Engineer: The target is the ribonuclease P protein component from Actinomycetes.

Target sequence: MLDHGQRIHRSADFGAAIRRGRRVSRGGLVMHVQERIGRSEPTRCGFVVSKSVGGSVVRHRVTRQLRHLCHDHYASFAPGSIVVVRALPSAATHSFSQLSANFESILEKFRNGRPRGN

Starting minibinder: DYEYYRRRFEELYEQYRAKGVDEEEAEDMAQRFEDYADYAEQLNEIDEEEMEEMIEEFKRAAGLI

Structure prediction before any mutation:
Amino acid sequence: MLDHGQRIHRSADFGAAIRRGRRVSRGGLVMHVQERIGRSEPTRCGFVVSKSVGGSVVRHRVTRQLRHLCHDHYASFAPGSIVVVRALPSAATHSFSQLSANFESILEKFRNGRPRGN
Amino acid sequence: DYEYYRRRFEELYEQYRAKGVDEEEAEDMAQRFEDYADYAEQLNEIDEEEMEEMIEEFKRAAGLI
């Protein structure tokens, strides 16, 4: 699980990442990554799981699953990044295995967006 | 109100779609607006200046102004 220092606490950081970060979408997930050059702070993750995803229990489950995935892949992000993960309604019906596969596909796309593609 | 801005954006998006031309930058901005509107819904508050800026940027990219 992400600890307190690994979570986004400022609404301005959410907004900036959504508007100006790199954006990749796969299989019911959207990820925004804003790299912040020269920052010594740890990478911070935040989640957007709106009412369109489901009721309170469903939204809490999806959020916990995404926090786990961000924790498992935390080293994939450049230090000091702001990462926002949005769940689309279809995420509510995916197994954790499906969410994990889509999350990893997003990370692969971010890696391939660098020079040299491989 | 995030719903007001969501409805305004939907109308503009329909005008853009009616042109029948796919503008990559306009599509990207529309996707980010939807992400942002979901965030505003979750927070239950909005930054009106930021919403207006996103709408203006979309209009320009979409050739509506």
């Amino acid at each position: 699980m992400l600890d307190h220092g690994q979570r986004i606490h400022r609404s301005a950081d959410f907004g900036a990442a959504i508007r100006r970060g790199r954006r990749v979408s796969r299989g019911g997930l959207v990820m925004h990554v804003q790299e912040r050059i020269g920052r010594s702070e740890p990478t911070r993750c935040g989640f957007v799981v709106s009412k369109s995803v489901g009721g309170s229990v469903v939204r809490h489950r999806v959020t916990r699953q995404l926090r786990h995935l961000c924790h498992d892949h935390y080293a994939s992000f450049a230090p000091g990044s702001i990462v926002v993960v949005r769940a689309l309604p279809s995420a509510a019906t995916h197994s954790f295995s499906q969410l994990s596969a889509n999350f990893e596909s997003i990370l692969e796309k971010f890696r391939n967006g660098r020079p040299r593609g491989n | 109100d995030y719903e007001y801005y969501r409805r305004r954006f939907e109308e503009l998006y329909e005008q853009y779609r009616a042109k029948g031309v796919d503008e990559e930058e306009a599509e990207d901005m529309a996707q980010r607006f939807e992400d942002y509107a979901d965030y505003a819904e979750q927070l239950n508050e909005i930054d009106e200046e930021e919403m207006e800026e996103m709408i203006e940027e979309f209009k320009r990219a979409a050739g509506l102004i």

Analyst: All structures and binding effects here are predicted by computation, not measured in a laboratory.

Engineer: What does L43K do in the binder's second helix?

Analyst: Predicted binding is essentially unchanged. Leucine only grazes the target's S11, and lysine does the same, so there is probably little to gain or lose in the swap. The starting sequence remains the working design.

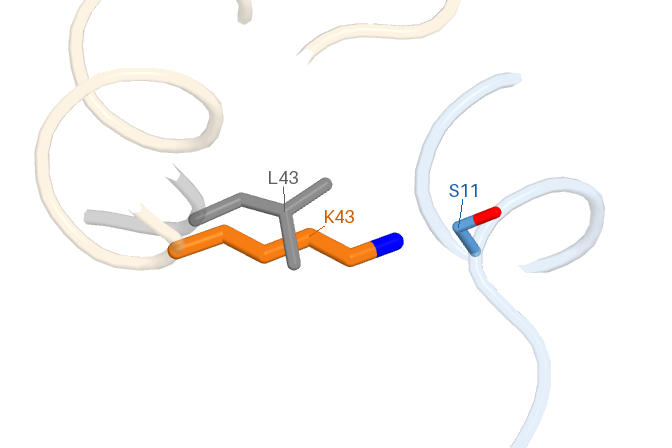
L43K beside the target's S11, with the old side chain in gray, the new one in orange and target residues in blue. Only one of the repeated predictions is pictured each time, with dashes for its possible hydrogen bonds; only those that persist from model to model count as bonds in the text.

Engineer: And D35H, in the same helix?

Analyst: That is a large predicted loss. The binder's D35 forms salt bridges with the target's R23 and R86, hydrogen-bonds to its H32, and packs against H32 and R86. With histidine, no reliable binding arrangement emerges. A bulkier, mostly neutral ring is presumably a poor substitute for a small carboxylate between positive charges.

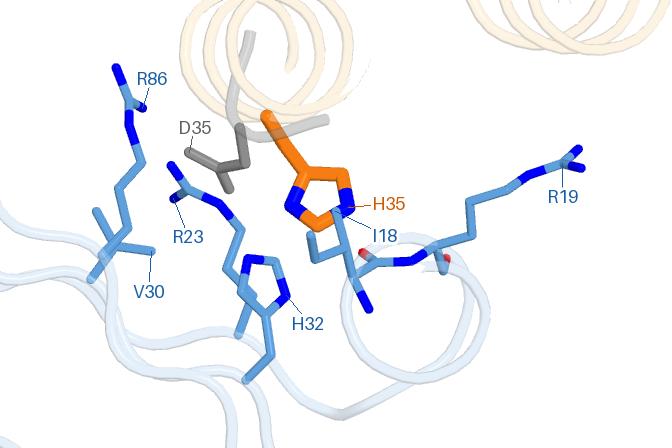
D35H, overlaid on the earlier design's pose, near the target's R23, H32 and R86.

Engineer: How does E57T fare in the third helix?

Analyst: It is predicted to bind worse. Glutamate makes a salt bridge with the target's R19, which the short, neutral threonine hardly reaches. The binder's E53 now packs against R19 and its E50 stops doing so, but the missing charge pair is the likely cost. E57 stays.

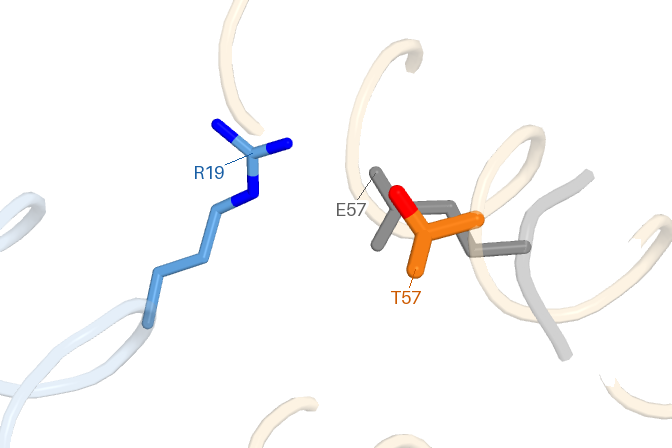
E57T and the target's R19.

Engineer: What about Y36N, back in the second helix?

Analyst: The predicted loss is large. Tyrosine lies against G15 and I18 in a target helix, where glycine's lack of a side chain leaves room for a broad ring. The asparagine design has no dependable pose, perhaps because a small polar group cannot cover that surface.

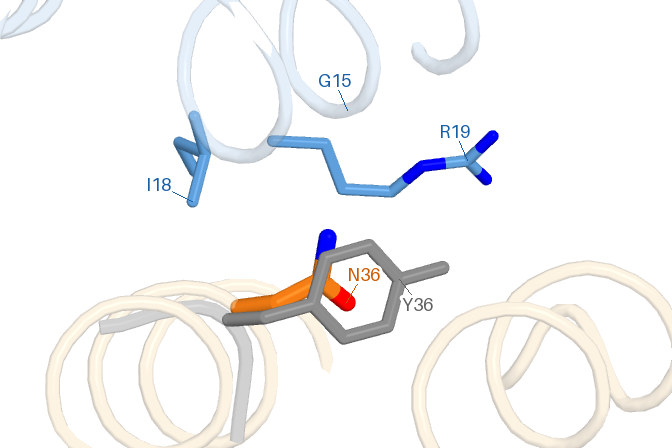
Y36N with the target's G15, I18 and R19.

Engineer: What happens with R32Q, a turn earlier on that helix?

Analyst: This design is predicted to bind much worse. The binder's R32 hydrogen-bonds to the backbone of the target's I18, R19 and G21, where a helix ends, and packs against R19 and R23. Arginine suits the exposed carbonyl oxygens typical of a helix end. Glutamine, with less reach and no charge, probably cannot take over, and the binder's placement becomes uncertain.

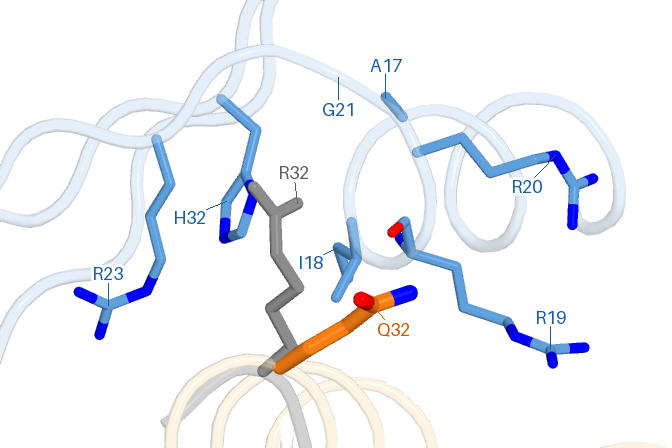
R32Q, overlaid on the earlier design's pose, near the target's I18, R19, G21 and R23.

Engineer: How about D35E, which keeps the negative charge?

Analyst: It brings a large predicted loss. Where aspartate engages the target's R23, H32 and R86, glutamate yields no trustworthy pose. Charge alone appears insufficient: the extra methylene may push the carboxylate past the spot where it can meet these partners together.

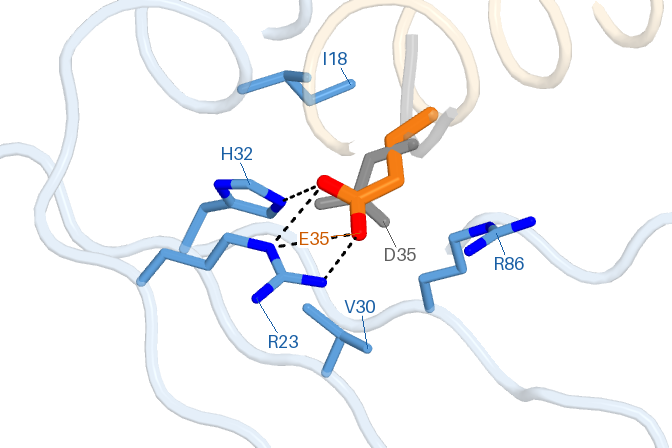
D35E among the target's R23, H32 and R86.

Engineer: What does R32S do?

Analyst: Binding is predicted to be far worse, and the complex cannot be modelled with confidence. Serine can donate a hydrogen bond, but is probably much too short to reach the target backbone at I18, R19 and G21. As with glutamine, polarity does not seem to replace arginine's length and charged tip.

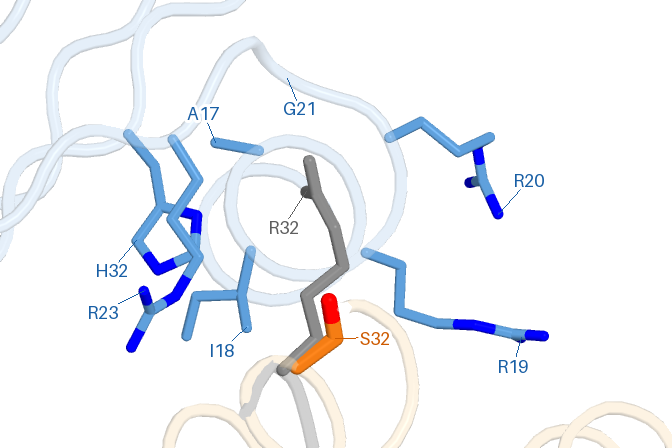
R32S, overlaid on the earlier design's pose, near the target's I18, R19, G21 and R23.

Engineer: And I46V, in the loop between the binder's second and third helices?

Analyst: That is a predicted gain. Neither isoleucine nor the slightly smaller valine keeps in contact with the target, so the contacts do not explain it. V46 enters the working design.

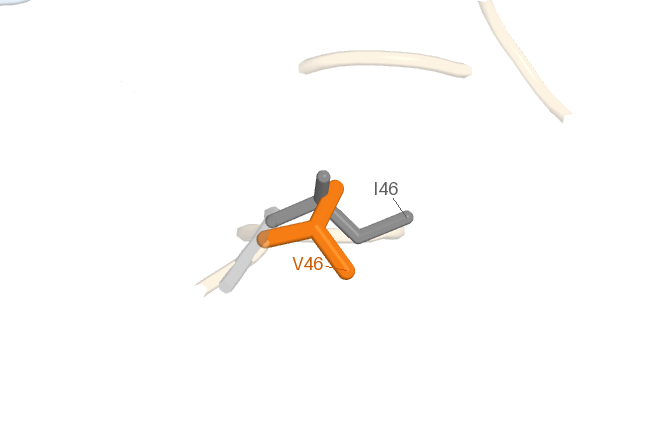
I46V, with no target residue near enough to be drawn.

Engineer: What does Q31G do to that design, in the second helix?

Analyst: It is predicted to bind about as well. Glutamine hydrogen-bonds to the target's R23 and packs against it. Glycine gives up the packing but forms a hydrogen bond to R23 through its backbone, suggesting that the glutamine side chain is dispensable. With no gain, Q31 stays.

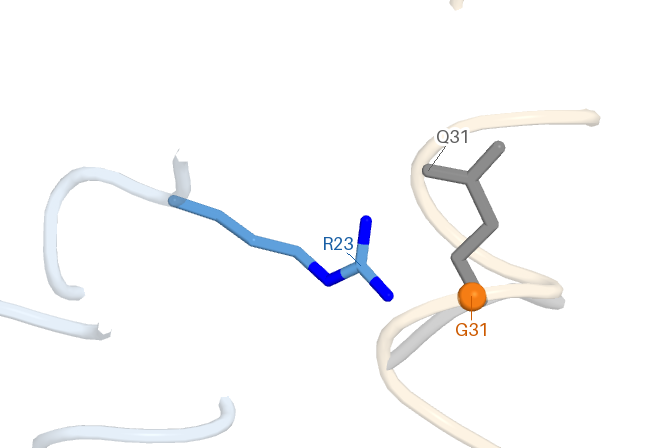
Q31G next to the target's R23.

Engineer: What about D35N?

Analyst: A large predicted loss follows, with no convincing pose. Asparagine is close to aspartate in size and can still hydrogen-bond, but it cannot form salt bridges with the target's R23 and R86. Taken with histidine and glutamate, this suggests that the site needs both negative charge and short reach.

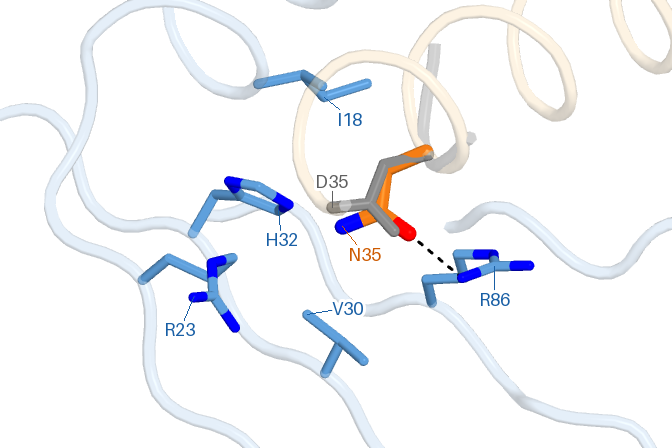
D35N among the target's R23, H32 and R86.

Engineer: How does Q31L compare?

Analyst: There is no appreciable predicted change. Leucine keeps the packing against the target's R23 and loses the hydrogen bond, so that bond appears to contribute little. The working design keeps glutamine.

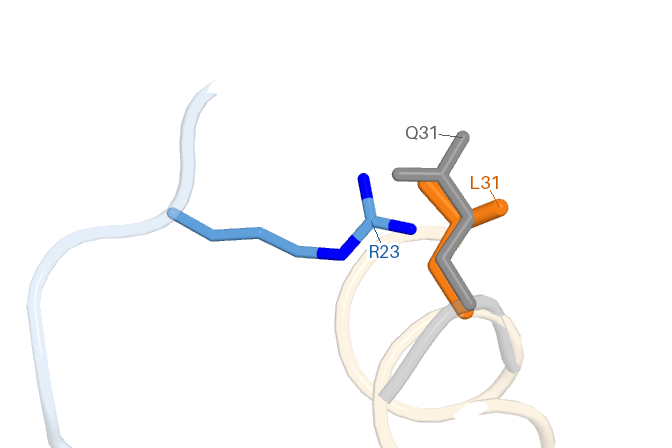
Q31L next to the target's R23.

Engineer: And E50I, in the third helix?

Analyst: It is predicted to bind better. Glutamate both packs against the target's R19 and forms a salt bridge with it, while isoleucine keeps only the packing. Arginine has a hydrocarbon stem as well as a charged tip. With the binder's E53 and E57 available to pair with the tip, a nonpolar neighbor may be more useful than another acid. I50 joins V46 in the working design.

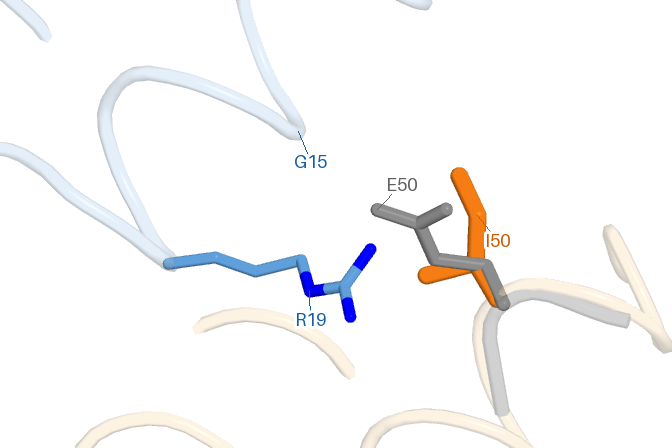
E50I with the target's G15 and R19.

Engineer: What comes of Y36K?

Analyst: The result is a large predicted loss. Tyrosine's packing on the target's G15 and I18 gives way to an uncertain pose. Lysine is longer than asparagine, but neither offers a broad, flat surface, which may be what this patch needs.

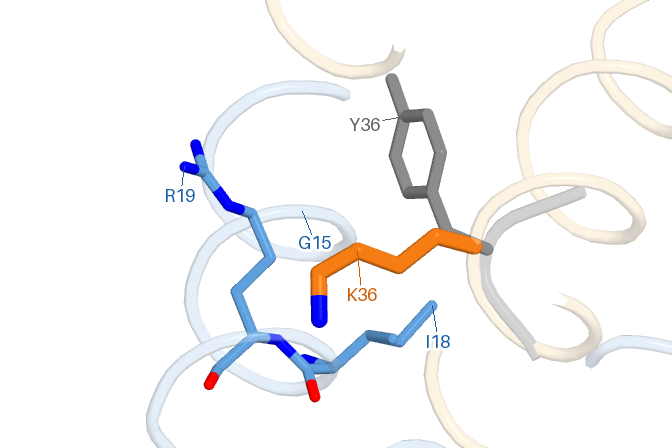
Y36K, overlaid on the earlier design's pose, near the target's G15, I18 and R19.

Engineer: What about Q42E, toward the end of the second helix?

Analyst: That design is predicted to bind much worse. Glutamine hydrogen-bonds to the target's backbone at F47 and V49. Glutamate keeps the V49 bond and packs against V48, but loses F47. An amide can both donate and accept hydrogen bonds, whereas a carboxylate only accepts, so it probably leaves a backbone carbonyl without a partner.

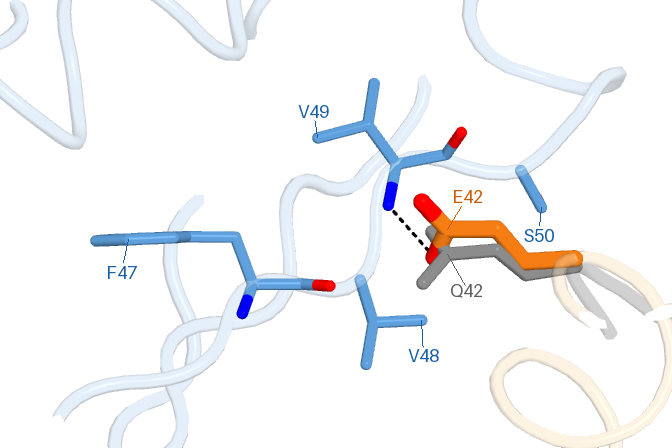
Q42E alongside the target's F47, V48, V49 and S50.

Engineer: And Y39M, a turn before it?

Analyst: This is a predicted gain. Tyrosine packs against the target's S11, F14, I18 and V48, and methionine keeps the hydrophobic partners F14, I18 and V48. The binder's L43 now packs against S11, and its E45 hydrogen-bonds to that serine. Meanwhile, the binder's R32 no longer packs on the target's R19, nor its Y36 on I18. The flexible methionine may fit this nonpolar patch while letting its neighbors settle closer to S11. M39 is carried forward with V46 and I50.

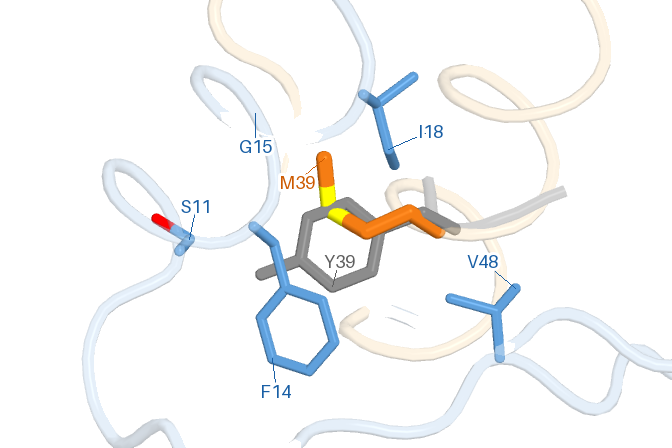
Y39M with the target's S11, F14, G15, I18 and V48.

Engineer: What does N44D do, in the loop after the second helix?

Analyst: It gives a large predicted loss, so N44 stays. Neither residue makes lasting contact with the target. Elsewhere, the binder's D38 loses its hydrogen bond to the target's S50, and its L43 gains packing against F14. The added charge might disturb the loop and shift the helix, but the contacts do not clearly account for so large an effect.

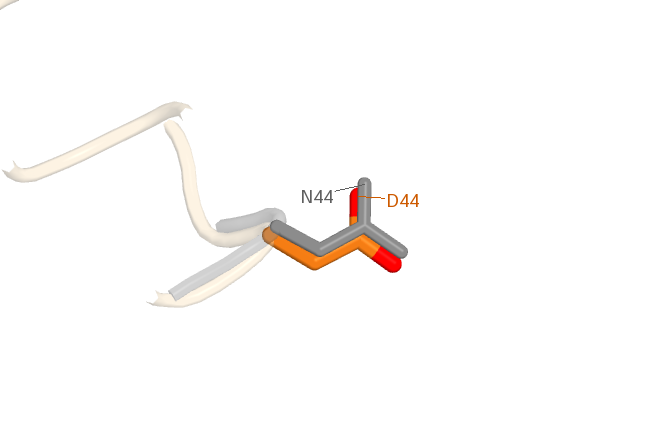
N44D, with no target residue near enough to be drawn.

Engineer: How does Q31W fare?

Analyst: It is predicted to bind worse. Tryptophan packs against the target's R23 without the hydrogen bond, and the binder's Y36 picks up packing on the target's I18 and R19. Leucine lacks that bond too at no evident cost, so the bulk of the ring is the likelier cause.

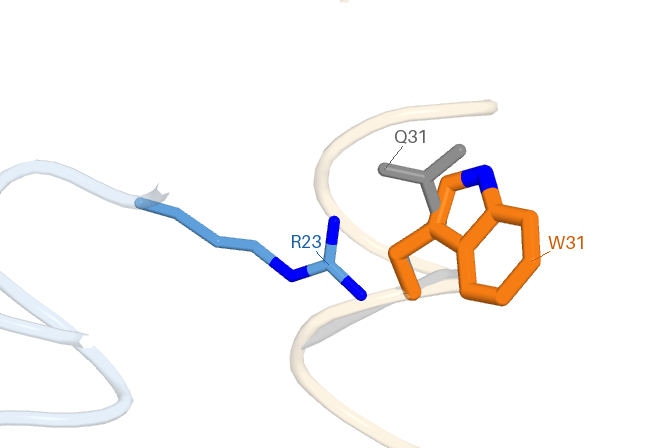
Q31W next to the target's R23.

Engineer: Which design comes out best overall?

Analyst: The one carrying Y39M, I46V and E50I. It shows a large predicted gain over the start, and its interface is modelled with confidence.

Final sequence: DYEYYRRRFEELYEQYRAKGVDEEEAEDMAQRFEDYADMAEQLNEVDEEIMEEMIEEFKRAAGLI

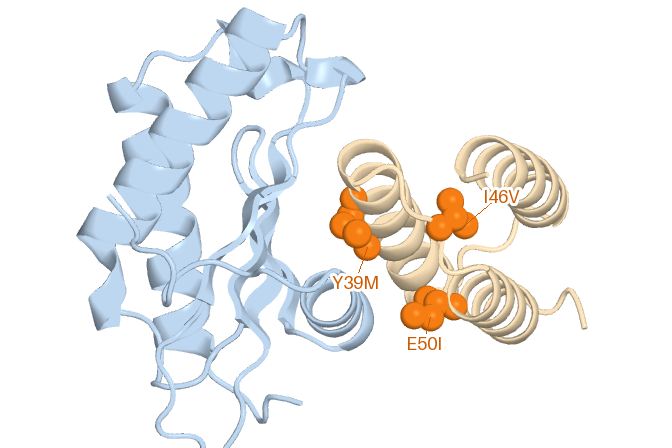
The whole final complex, with the target in pale blue, the binder in pale orange and the side chains that differ from the start as orange spheres.

Engineer: So what does this target want from a binder?

Analyst: The predictions favor a helix that presents specific side chains at binder positions 32, 35, 36 and 42. They favor arginine at 32 for the target backbone around I18 to G21, aspartate at 35 for the target's R23, H32 and R86, tyrosine at 36 over G15, and glutamine at 42 for the backbone of F47 and V49. Every replacement tried at these positions brings a large predicted loss, even the conservative ones. The binder's E34 and D38 also pair with the target's R86 in the final model, though neither is tested by mutation.

For the target's F14, I18 and V48, the predictions prefer methionine to tyrosine at binder position 39. Around the target's R19 they favor a mixture, with nonpolar isoleucine at binder position 50 and the acid kept at 57, supported by the binder's E53 and M54. In the binder's loop, they favor valine at 46 and avoiding aspartate at 44, although neither position steadily touches the target. Position 31 tolerates glycine or leucine, but tryptophan is best avoided. Although the target is rich in arginine, the predictions argue against adding acids indiscriminately: negative charge appears to help where its position and reach match a partner.